# Side-chain replacements in a minibinder against a bacterial arsenate reductase

The target is a bacterial glutaredoxin arsenate reductase.

Target sequence: METRNEGIVMTEKVYNVLFLCTGNSARSVMAEALVSTMGKGRFRGFSASSHPGGCVNPFAIEQIEATGYPLDKLRSKSWDEFGTADAPHMDFVITVCDNAAGEVCPYWPGHPLSAHWGFEDPAAATGTDEEKRAVFHKVFRQIMTRMNVFVSLPLHMLEKNAIQQEIKAIGKSAV

Starting binder sequence: MAFNKSDFDARVEPAEQTRDRAEEILEALQESGIDTEQYRIILKILMKVFRKINEYLEEEEEQ

Folding the sequences together gives this model.
Amino acid sequence: METRNEGIVMTEKVYNVLFLCTGNSARSVMAEALVSTMGKGRFRGFSASSHPGGCVNPFAIEQIEATGYPLDKLRSKSWDEFGTADAPHMDFVITVCDNAAGEVCPYWPGHPLSAHWGFEDPAAATGTDEEKRAVFHKVFRQIMTRMNVFVSLPLHMLEKNAIQQEIKAIGKSAV
Amino acid sequence: MAFNKSDFDARVEPAEQTRDRAEEILEALQESGIDTEQYRIILKILMKVFRKINEYLEEEEEQ
Repeated sequence: METRNEGIVMTEKVYNVLFLCTGNSARSVMAEALVSTMGKGRFRGFSASSHPGGCVNPFAIEQIEATGYPLDKLRSKSWDEFGTADAPHMDFVITVCDNAAGEVCPYWPGHPLSAHWGFEDPAAATGTDEEKRAVFHKVFRQIMTRMNVFVSLPLHMLEKNAIQQEIKAIGKSAV
Repeated sequence: MAFNKSDFDARVEPAEQTRDRAEEILEALQESGIDTEQYRIILKILMKVFRKINEYLEEEEEQ
């Protein structure tokens, strides 16, 4: 834990990143945990959906445990929480499943940059629990690959247009 | 199947170190007087190299 906020130099902006999926129980929750831990204090992840199911998938929780992200923060929630006047302003809004890309999103305060990073639905996996874990692990690794590029962007040196181009390119990269 | 904490950290650490070095290089380039377009071109090249490194790391784990 760093104590830089107690000094006279306030040099680092923390970027708020909202990940959206239809149910907010697997992909978006894993992305929230990944950006929050891989970002090393430069990013704060959030997740939400249009149709929250109320609970986080246990196989997603298994993947998140290795990151050290606090498990008590994980909940399935409505994107309506992020459209209110009291909500944190998002710098980025990223959809992680194809259904969310086609949905009519609310207007987001602060005019965040947006991108689509689609991943297969690991909750649709069938078979034994171990076969399901393998699919969750595969999707978790795919999210990590794109997230590594994203958290590596030198955002403070880039114009908004360049950032927009780079985050859209990440969503088209092979995983 | 899931990472343990050690394996997760090992996967993330090389990317973090690469990012720190890339930022140092980009800052030095900005101080040298290159223009914004040259900077954007170099950044795109570095991001492609970074993606290739991640592909290599994925292949190593499959072995």

Every structure and binding outcome described here is computed rather than measured.

## 1. Positions 1 and 22

The first candidate changes binder methionine 1 to serine and alanine 22 to leucine. Met1, in the N-terminal loop, rests against target Ala134 and His137 and hydrogen-bonds through its backbone to Gln63. Ala22, in helix 1, has no stable contact.

The pair likely makes a tighter binder and becomes the parent sequence. Ser1 keeps the backbone bond and lies against target Arg133, while Leu22 reaches target Pro154. This added nonpolar contact may explain the gain, although neither replacement is tested alone.

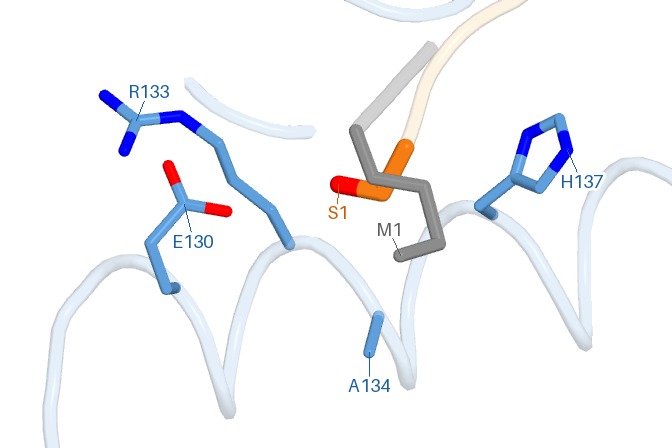
Methionine 1 to serine near target Arg133, Ala134 and His137, with the old side chain gray, the new one orange and target residues blue. Only one of the repeated predictions is pictured each time, with dashes for its possible hydrogen bonds; the description keeps to bonds found in a majority of the models.

## 2. Positions 4 and 58

Asparagine 4 changes to serine and glutamate 58 to valine. Asn4, in the loop, grazes target Ala66, and Glu58, in helix 2, lies against target Thr145.

These replacements push predicted binding sharply upward, and both are carried forward. Each new residue keeps the same partner, so the contacts do not explain the size of the gain. Valine may suit the methyl group of Thr145 better than a carboxylate that is costly to strip of water.

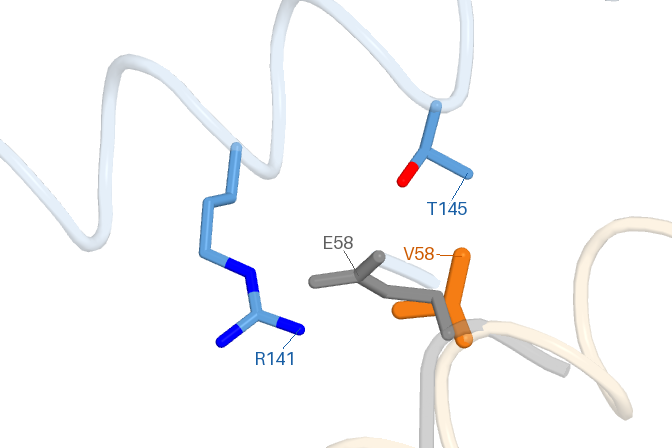
Glutamate 58 to valine, with target Arg141 and Thr145.

## 3. Positions 11 and 44

Arginine 11 changes to tyrosine and lysine 44 to serine. Arg11, in helix 1, touches target Met144 and sits near the like charge of Arg141. Lys44, in helix 2, brushes target Gln165 and Glu166.

The candidate's affinity probably sinks far below that of the parent sequence, which is retained. Tyr11 meets target Met38, Met144 and Asn148 and hydrogen-bonds to the Met144 backbone, while Ser44 loses contact. Binder Ser1 also loses its bond to target Gln63, suggesting that the ring may disturb the seating of the nearby loop.

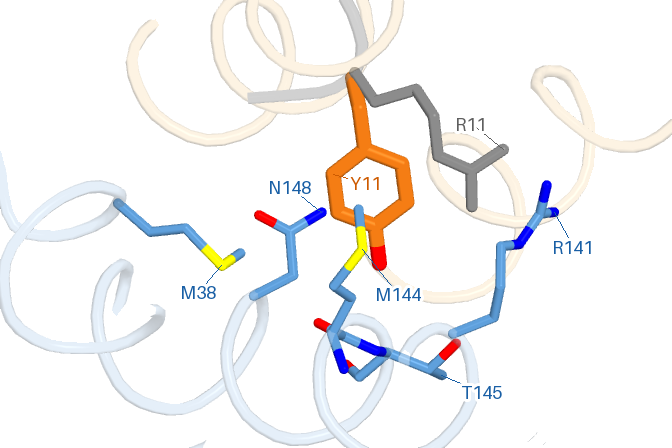
Arginine 11 to tyrosine, with target Met38, Arg141, Met144 and Asn148.

## 4. Positions 5 and 15

In helix 1, lysine 5 changes to glutamate and alanine 15 to arginine. Lys5 rests on target Thr67, and the backbone of Ala15 hydrogen-bonds to target Ser152.

The changes likely make a much looser binder and are discarded. The complex cannot be modelled reliably, so no new contacts can be assigned. Arginine may be too large where the helix approaches so closely, but the charge reversal at position 5 could also contribute.

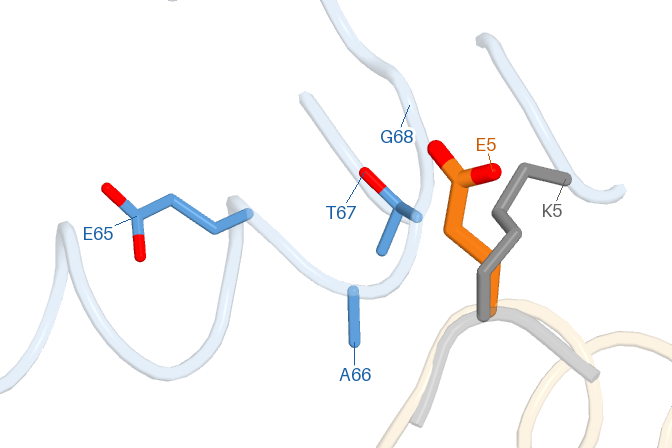
Lysine 5 to glutamate, with target Glu65, Ala66 and Thr67.

## 5. Positions 2, 14 and 18

Alanine 2 changes to threonine, proline 14 to methionine and threonine 18 to phenylalanine. Ala2 skims target Glu62, Gln63 and His137. In helix 1, Pro14 has no lasting partner and Thr18 touches target Ser152.

Together they move predicted binding upward, giving a new parent sequence. Thr2 settles against target Glu62 and Gln63, whereas Met14 only brushes target Asn148, and Phe18 both Asn148 and Ser152. The gain may reflect a better-fitting loop, or a steadier helix once proline is removed.

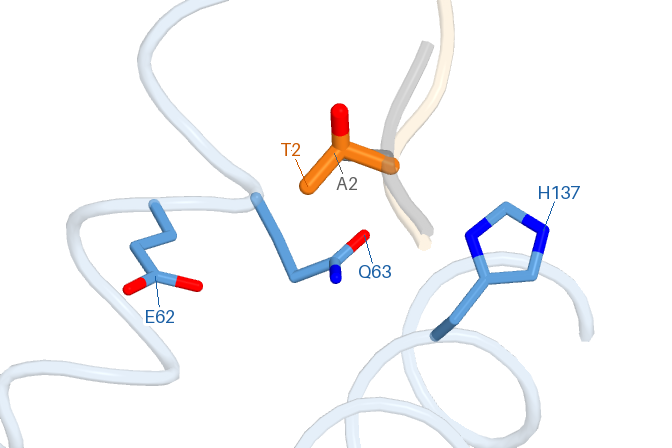
Alanine 2 to threonine, with target Glu62, Gln63 and His137.

## 6. Positions 44 and 47

In helix 2, lysine 44 changes to serine and methionine 47 to arginine. Lys44 lightly contacts target Gln165 and Glu166, and Met47 lies against target Leu153 and Glu166.

Affinity probably falls well below that of the parent sequence, and neither change is kept. Ser44 has no partner. Arg47 forms a salt bridge with target Glu166 and touches Val149, but leaves Leu153. The ion pair may not repay the cost of placing a charge beside nonpolar residues.

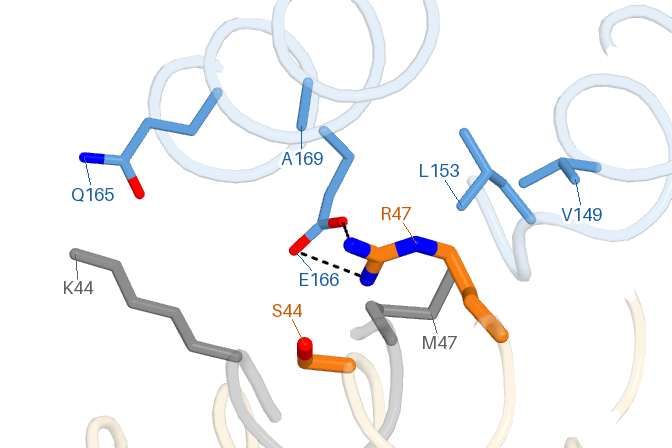
Methionine 47 to arginine and lysine 44 to serine, with target Val149, Leu153, Gln165 and Glu166.

## 7. Positions 8 and 43

Phenylalanine 8 changes to asparagine and leucine 43 to tyrosine. Phe8, in helix 1, nestles among target Leu34, Thr37, Met38, Ala66, Thr67 and Met144. Leu43, in helix 2, meets target Leu158.

The resulting binder is likely far looser than the parent sequence and is set aside. No dependable binding arrangement emerges. A small amide would fill the largely hydrophobic Phe8 pocket poorly, which is a plausible cause, although Tyr43 may add to the loss.

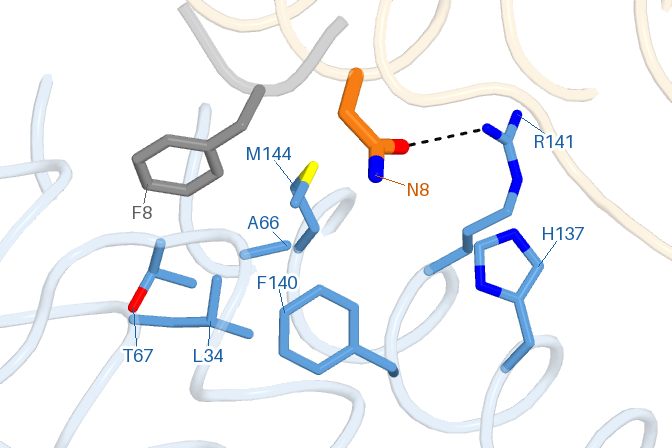
Phenylalanine 8 to asparagine, with target residues including Leu34, Ala66, Thr67 and Met144.

## 8. Positions 23 and 47

Glutamate 23 changes to isoleucine and methionine 47 to arginine. Glu23, in helix 1, lies along target Pro154, His156 and Met157, near the like charge of target Glu12. Met47 contacts target Leu153 and Glu166.

This combination drives predicted binding steeply downward, so the parent sequence stands. Ile23 removes the charge repulsion but loses Pro154. Arg47 again pairs with Glu166 and leaves Leu153, while binder Arg51 loses target Ala169 and Ile170. Arginine at 47 may therefore unsettle the neighboring packing.

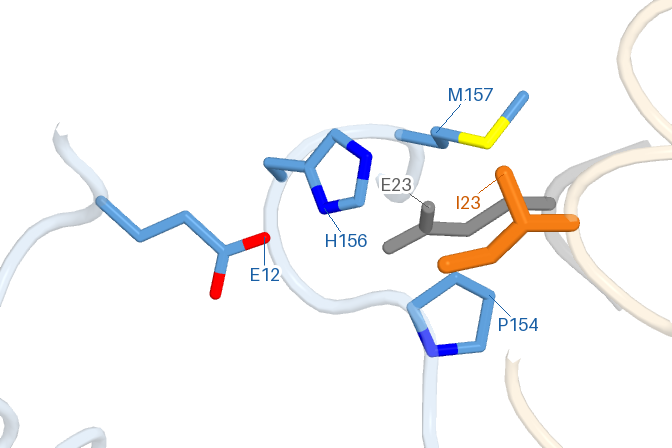
Glutamate 23 to isoleucine, with target Glu12, Pro154, His156 and Met157.

## 9. Positions 16, 43 and 55

Glutamate 16 changes to aspartate, leucine 43 to serine and glutamate 55 to leucine. Glu16, in helix 1, touches target Lys40 and forms a salt bridge with Arg42. In helix 2, Leu43 meets target Leu158, and Glu55 touches target Ala174 and hydrogen-bonds to its backbone.

Affinity probably rises, and this candidate becomes the parent sequence. The shorter Asp16 pairs with Lys40, Ser43 only grazes Leu158, and Leu55 covers target Val149, a natural nonpolar partner. Binder Tyr39 also gains a hydrogen bond to the target Met157 backbone. Helix 2 may seat better, but the contributions cannot be separated.

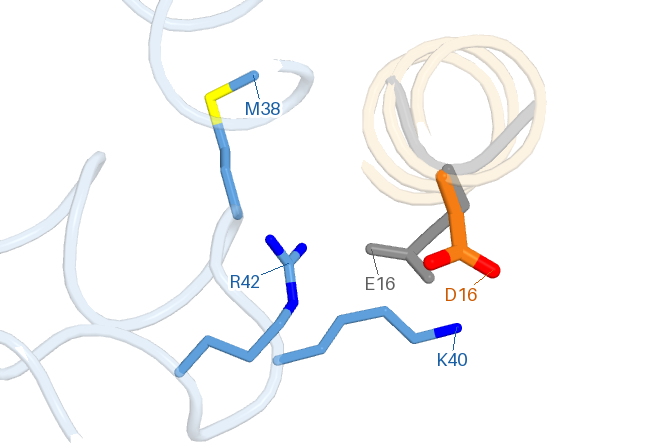
Glutamate 16 to aspartate, with target Met38, Lys40 and Arg42.

## 10. Positions 2, 12 and 19

Threonine 2 changes to serine, valine 12 to glutamate and arginine 19 to asparagine. Thr2 touches target Gln63. In helix 1, Val12 rests on target Met38 and Lys40, and Arg19 on target Ser152 and the similarly charged Arg42.

The three likely make a much looser binder and are rejected. Ser2 and Glu12 hold no stable contacts, and Asn19 merely brushes Ser152. Lost packing at these sites apparently outweighs any relief of charge repulsion.

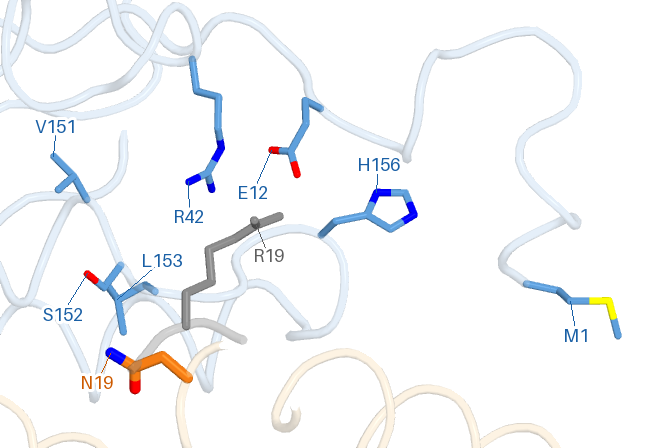
Arginine 19 to asparagine, with target residues including Arg42, Ser152 and His156.

## 11. Positions 50 and 55

In helix 2, phenylalanine 50 changes to tyrosine and leucine 55 to lysine. Phe50 has no persistent contact, and Leu55 covers target Val149.

Predicted binding moves essentially nowhere, and the parent sequence is retained. Tyr50 touches Val149 and hydrogen-bonds to target Asn148 and Ser152. Lys55 shifts to target Ala174 and Val175, bonding to the latter's backbone. The new hydrogen bonds may simply replace bonds to water, or the two replacements may offset each other.

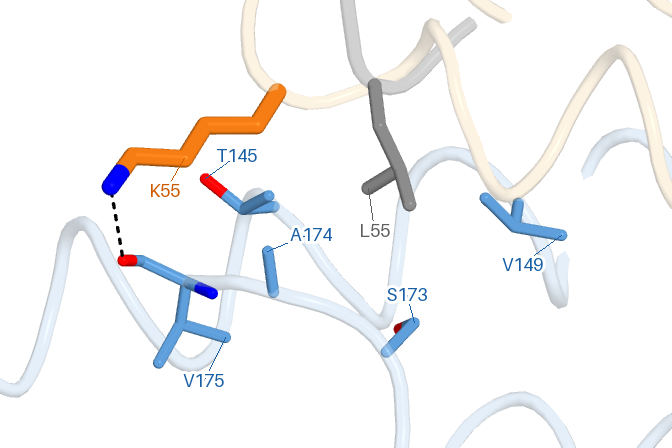
Leucine 55 to lysine, with target Val149, Ala174 and Val175.

## 12. Positions 26 and 44

Leucine 26 changes to isoleucine and lysine 44 to serine. Leu26, in helix 1, lies against target Pro154 and Met157. Lys44 now hydrogen-bonds to target Asn161 and Gln165 and touches Ala162.

Affinity probably drops below that of the parent sequence, and the pair is not kept. Ile26 preserves both contacts, but Ser44 only skims target Glu166. Serine seems too short to maintain the lysine's bonds, although isoleucine's branching could also matter.

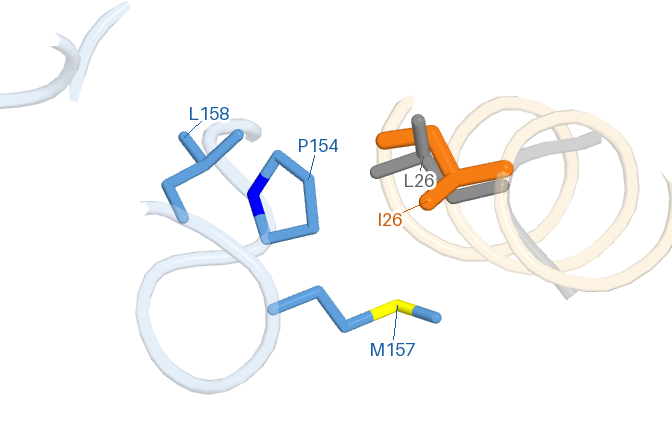
Leucine 26 to isoleucine, with target Pro154, Met157 and Leu158.

## 13. Positions 47 and 55

Methionine 47 changes to arginine and leucine 55 to lysine. Met47 now sits against target Pro154, Leu158 and Glu166, and Leu55 against target Val149.

The binder likely becomes far looser, leaving the parent sequence in place. Arg47 gains the Glu166 salt bridge but loses Pro154, and Lys55 trades Val149 for a bond to the target Ala174 backbone. Since Lys55 is tolerated alongside Tyr50 in candidate 11, Arg47 is the likelier cause.

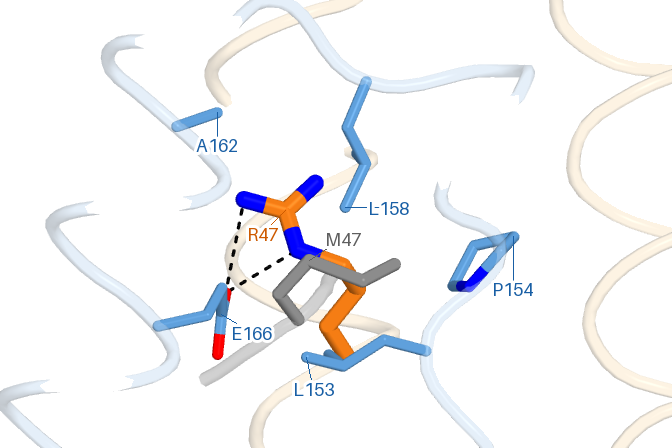
Methionine 47 to arginine, with target Pro154, Leu158 and Glu166.

## 14. Positions 11, 30 and 47

Arginine 11 changes to tyrosine, glutamine 30 to arginine and methionine 47 to arginine. Arg11 touches target Met144 and Asn148, Gln30 in helix 1 grazes target Met157, and Met47 meets target Pro154, Leu158 and Glu166.

These changes push predicted binding strongly downward, and none is adopted. Tyr11 adds target Met38, Arg30 remains marginal, and Arg47 again gains its salt bridge while losing Pro154. As in candidate 13, binder Tyr39 loses its bond to Met157, suggesting a shifted helix 2. Tyr11 also recurs from a disfavored candidate and may share responsibility.

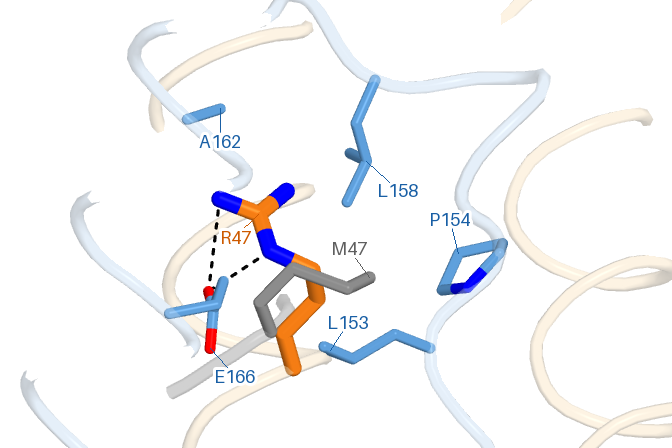
Methionine 47 to arginine, with target Leu153, Pro154, Leu158 and Glu166.

## 15. Positions 11 and 58

Arginine 11 changes to glutamate and valine 58 to aspartate. Arg11 lies along target Met144 and Asn148, and Val58 against target Thr145.

The candidate's affinity probably slips below that of the parent sequence, which stays. Glu11 forms a salt bridge with target Arg141 but loses Asn148, and Asp58 scarcely reaches Thr145. Together with candidate 2, this suggests that a carboxylate suits position 58 poorly.

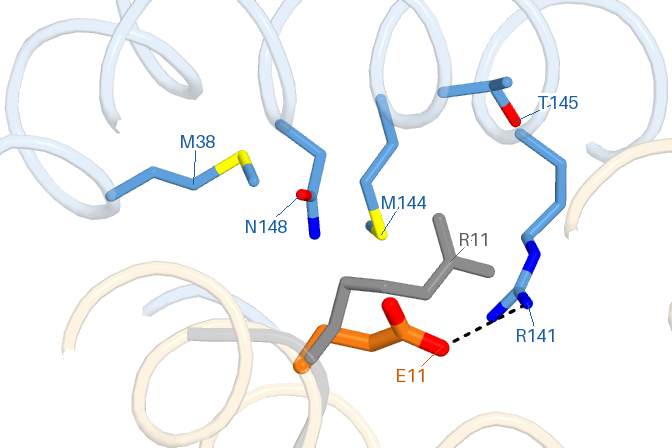
Arginine 11 to glutamate, with target Arg141, Met144 and Asn148.

## 16. Positions 1 and 22

Serine 1 changes to glycine and leucine 22 to phenylalanine. Ser1 touches target His137 and hydrogen-bonds through its backbone to Gln63 and His137. Leu22 rests on target Pro154.

The binder is likely neither tighter nor looser, and the parent sequence is kept. Gly1 retains both bonds, which need no side chain, and Phe22 still meets Pro154. The larger ring apparently adds little.

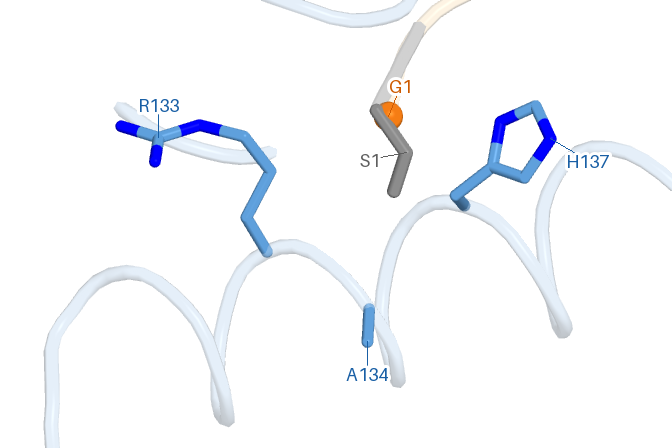
Serine 1 to glycine, with target Arg133, Ala134 and His137.

## The resulting design and the target's preferences

The best design overall is candidate 9, which also carries the replacements of candidates 1, 2 and 5. It is predicted to bind far better than the starting sequence, with a confidently modelled interface.

Final binder sequence: STFSKSDFDARVEMADQFRDRLEEILEALQESGIDTEQYRIISKILMKVFRKINLYLVEEEEQ

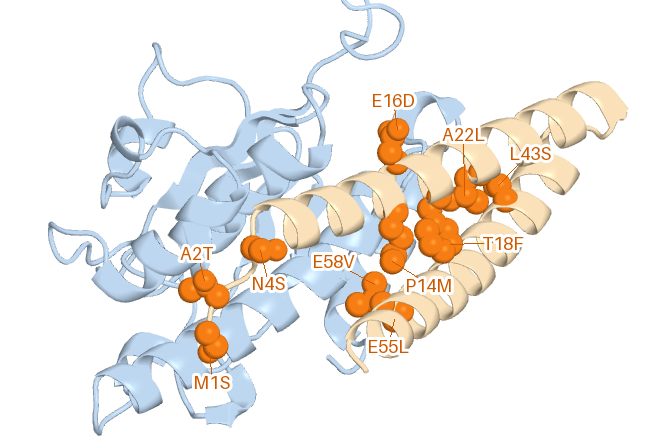
The final complex, with the target pale blue, the binder pale orange and side chains that differ from the start as orange spheres.

Because replacements are always tested in groups, preferences at single positions remain inferences. The predictions favor a nonpolar foundation, with binder Phe3 and Phe8 around target Met144, Val12 against Met38, and Leu22, Leu26 and Met47 around Pro154. Further along helix 2, they favor an uncharged side chain such as Val58 against target Thr145, while position 55 accommodates leucine or, alongside Tyr50, lysine.

At the polar margins, the favored design has Asp16 paired with target Lys40 and long side chains at binder positions 11, 19 and 44: arginine at the first two, and lysine reaching target Asn161 and Gln165 at the third. Position 1 appears to act through its backbone and can be small.

The predictions disfavor candidates with arginine at 15 or 47, tyrosine at 11, serine at 44, a small polar residue at 8, or an acidic residue at 12 or 58. On this target, a new salt bridge is not predicted to compensate for lost packing.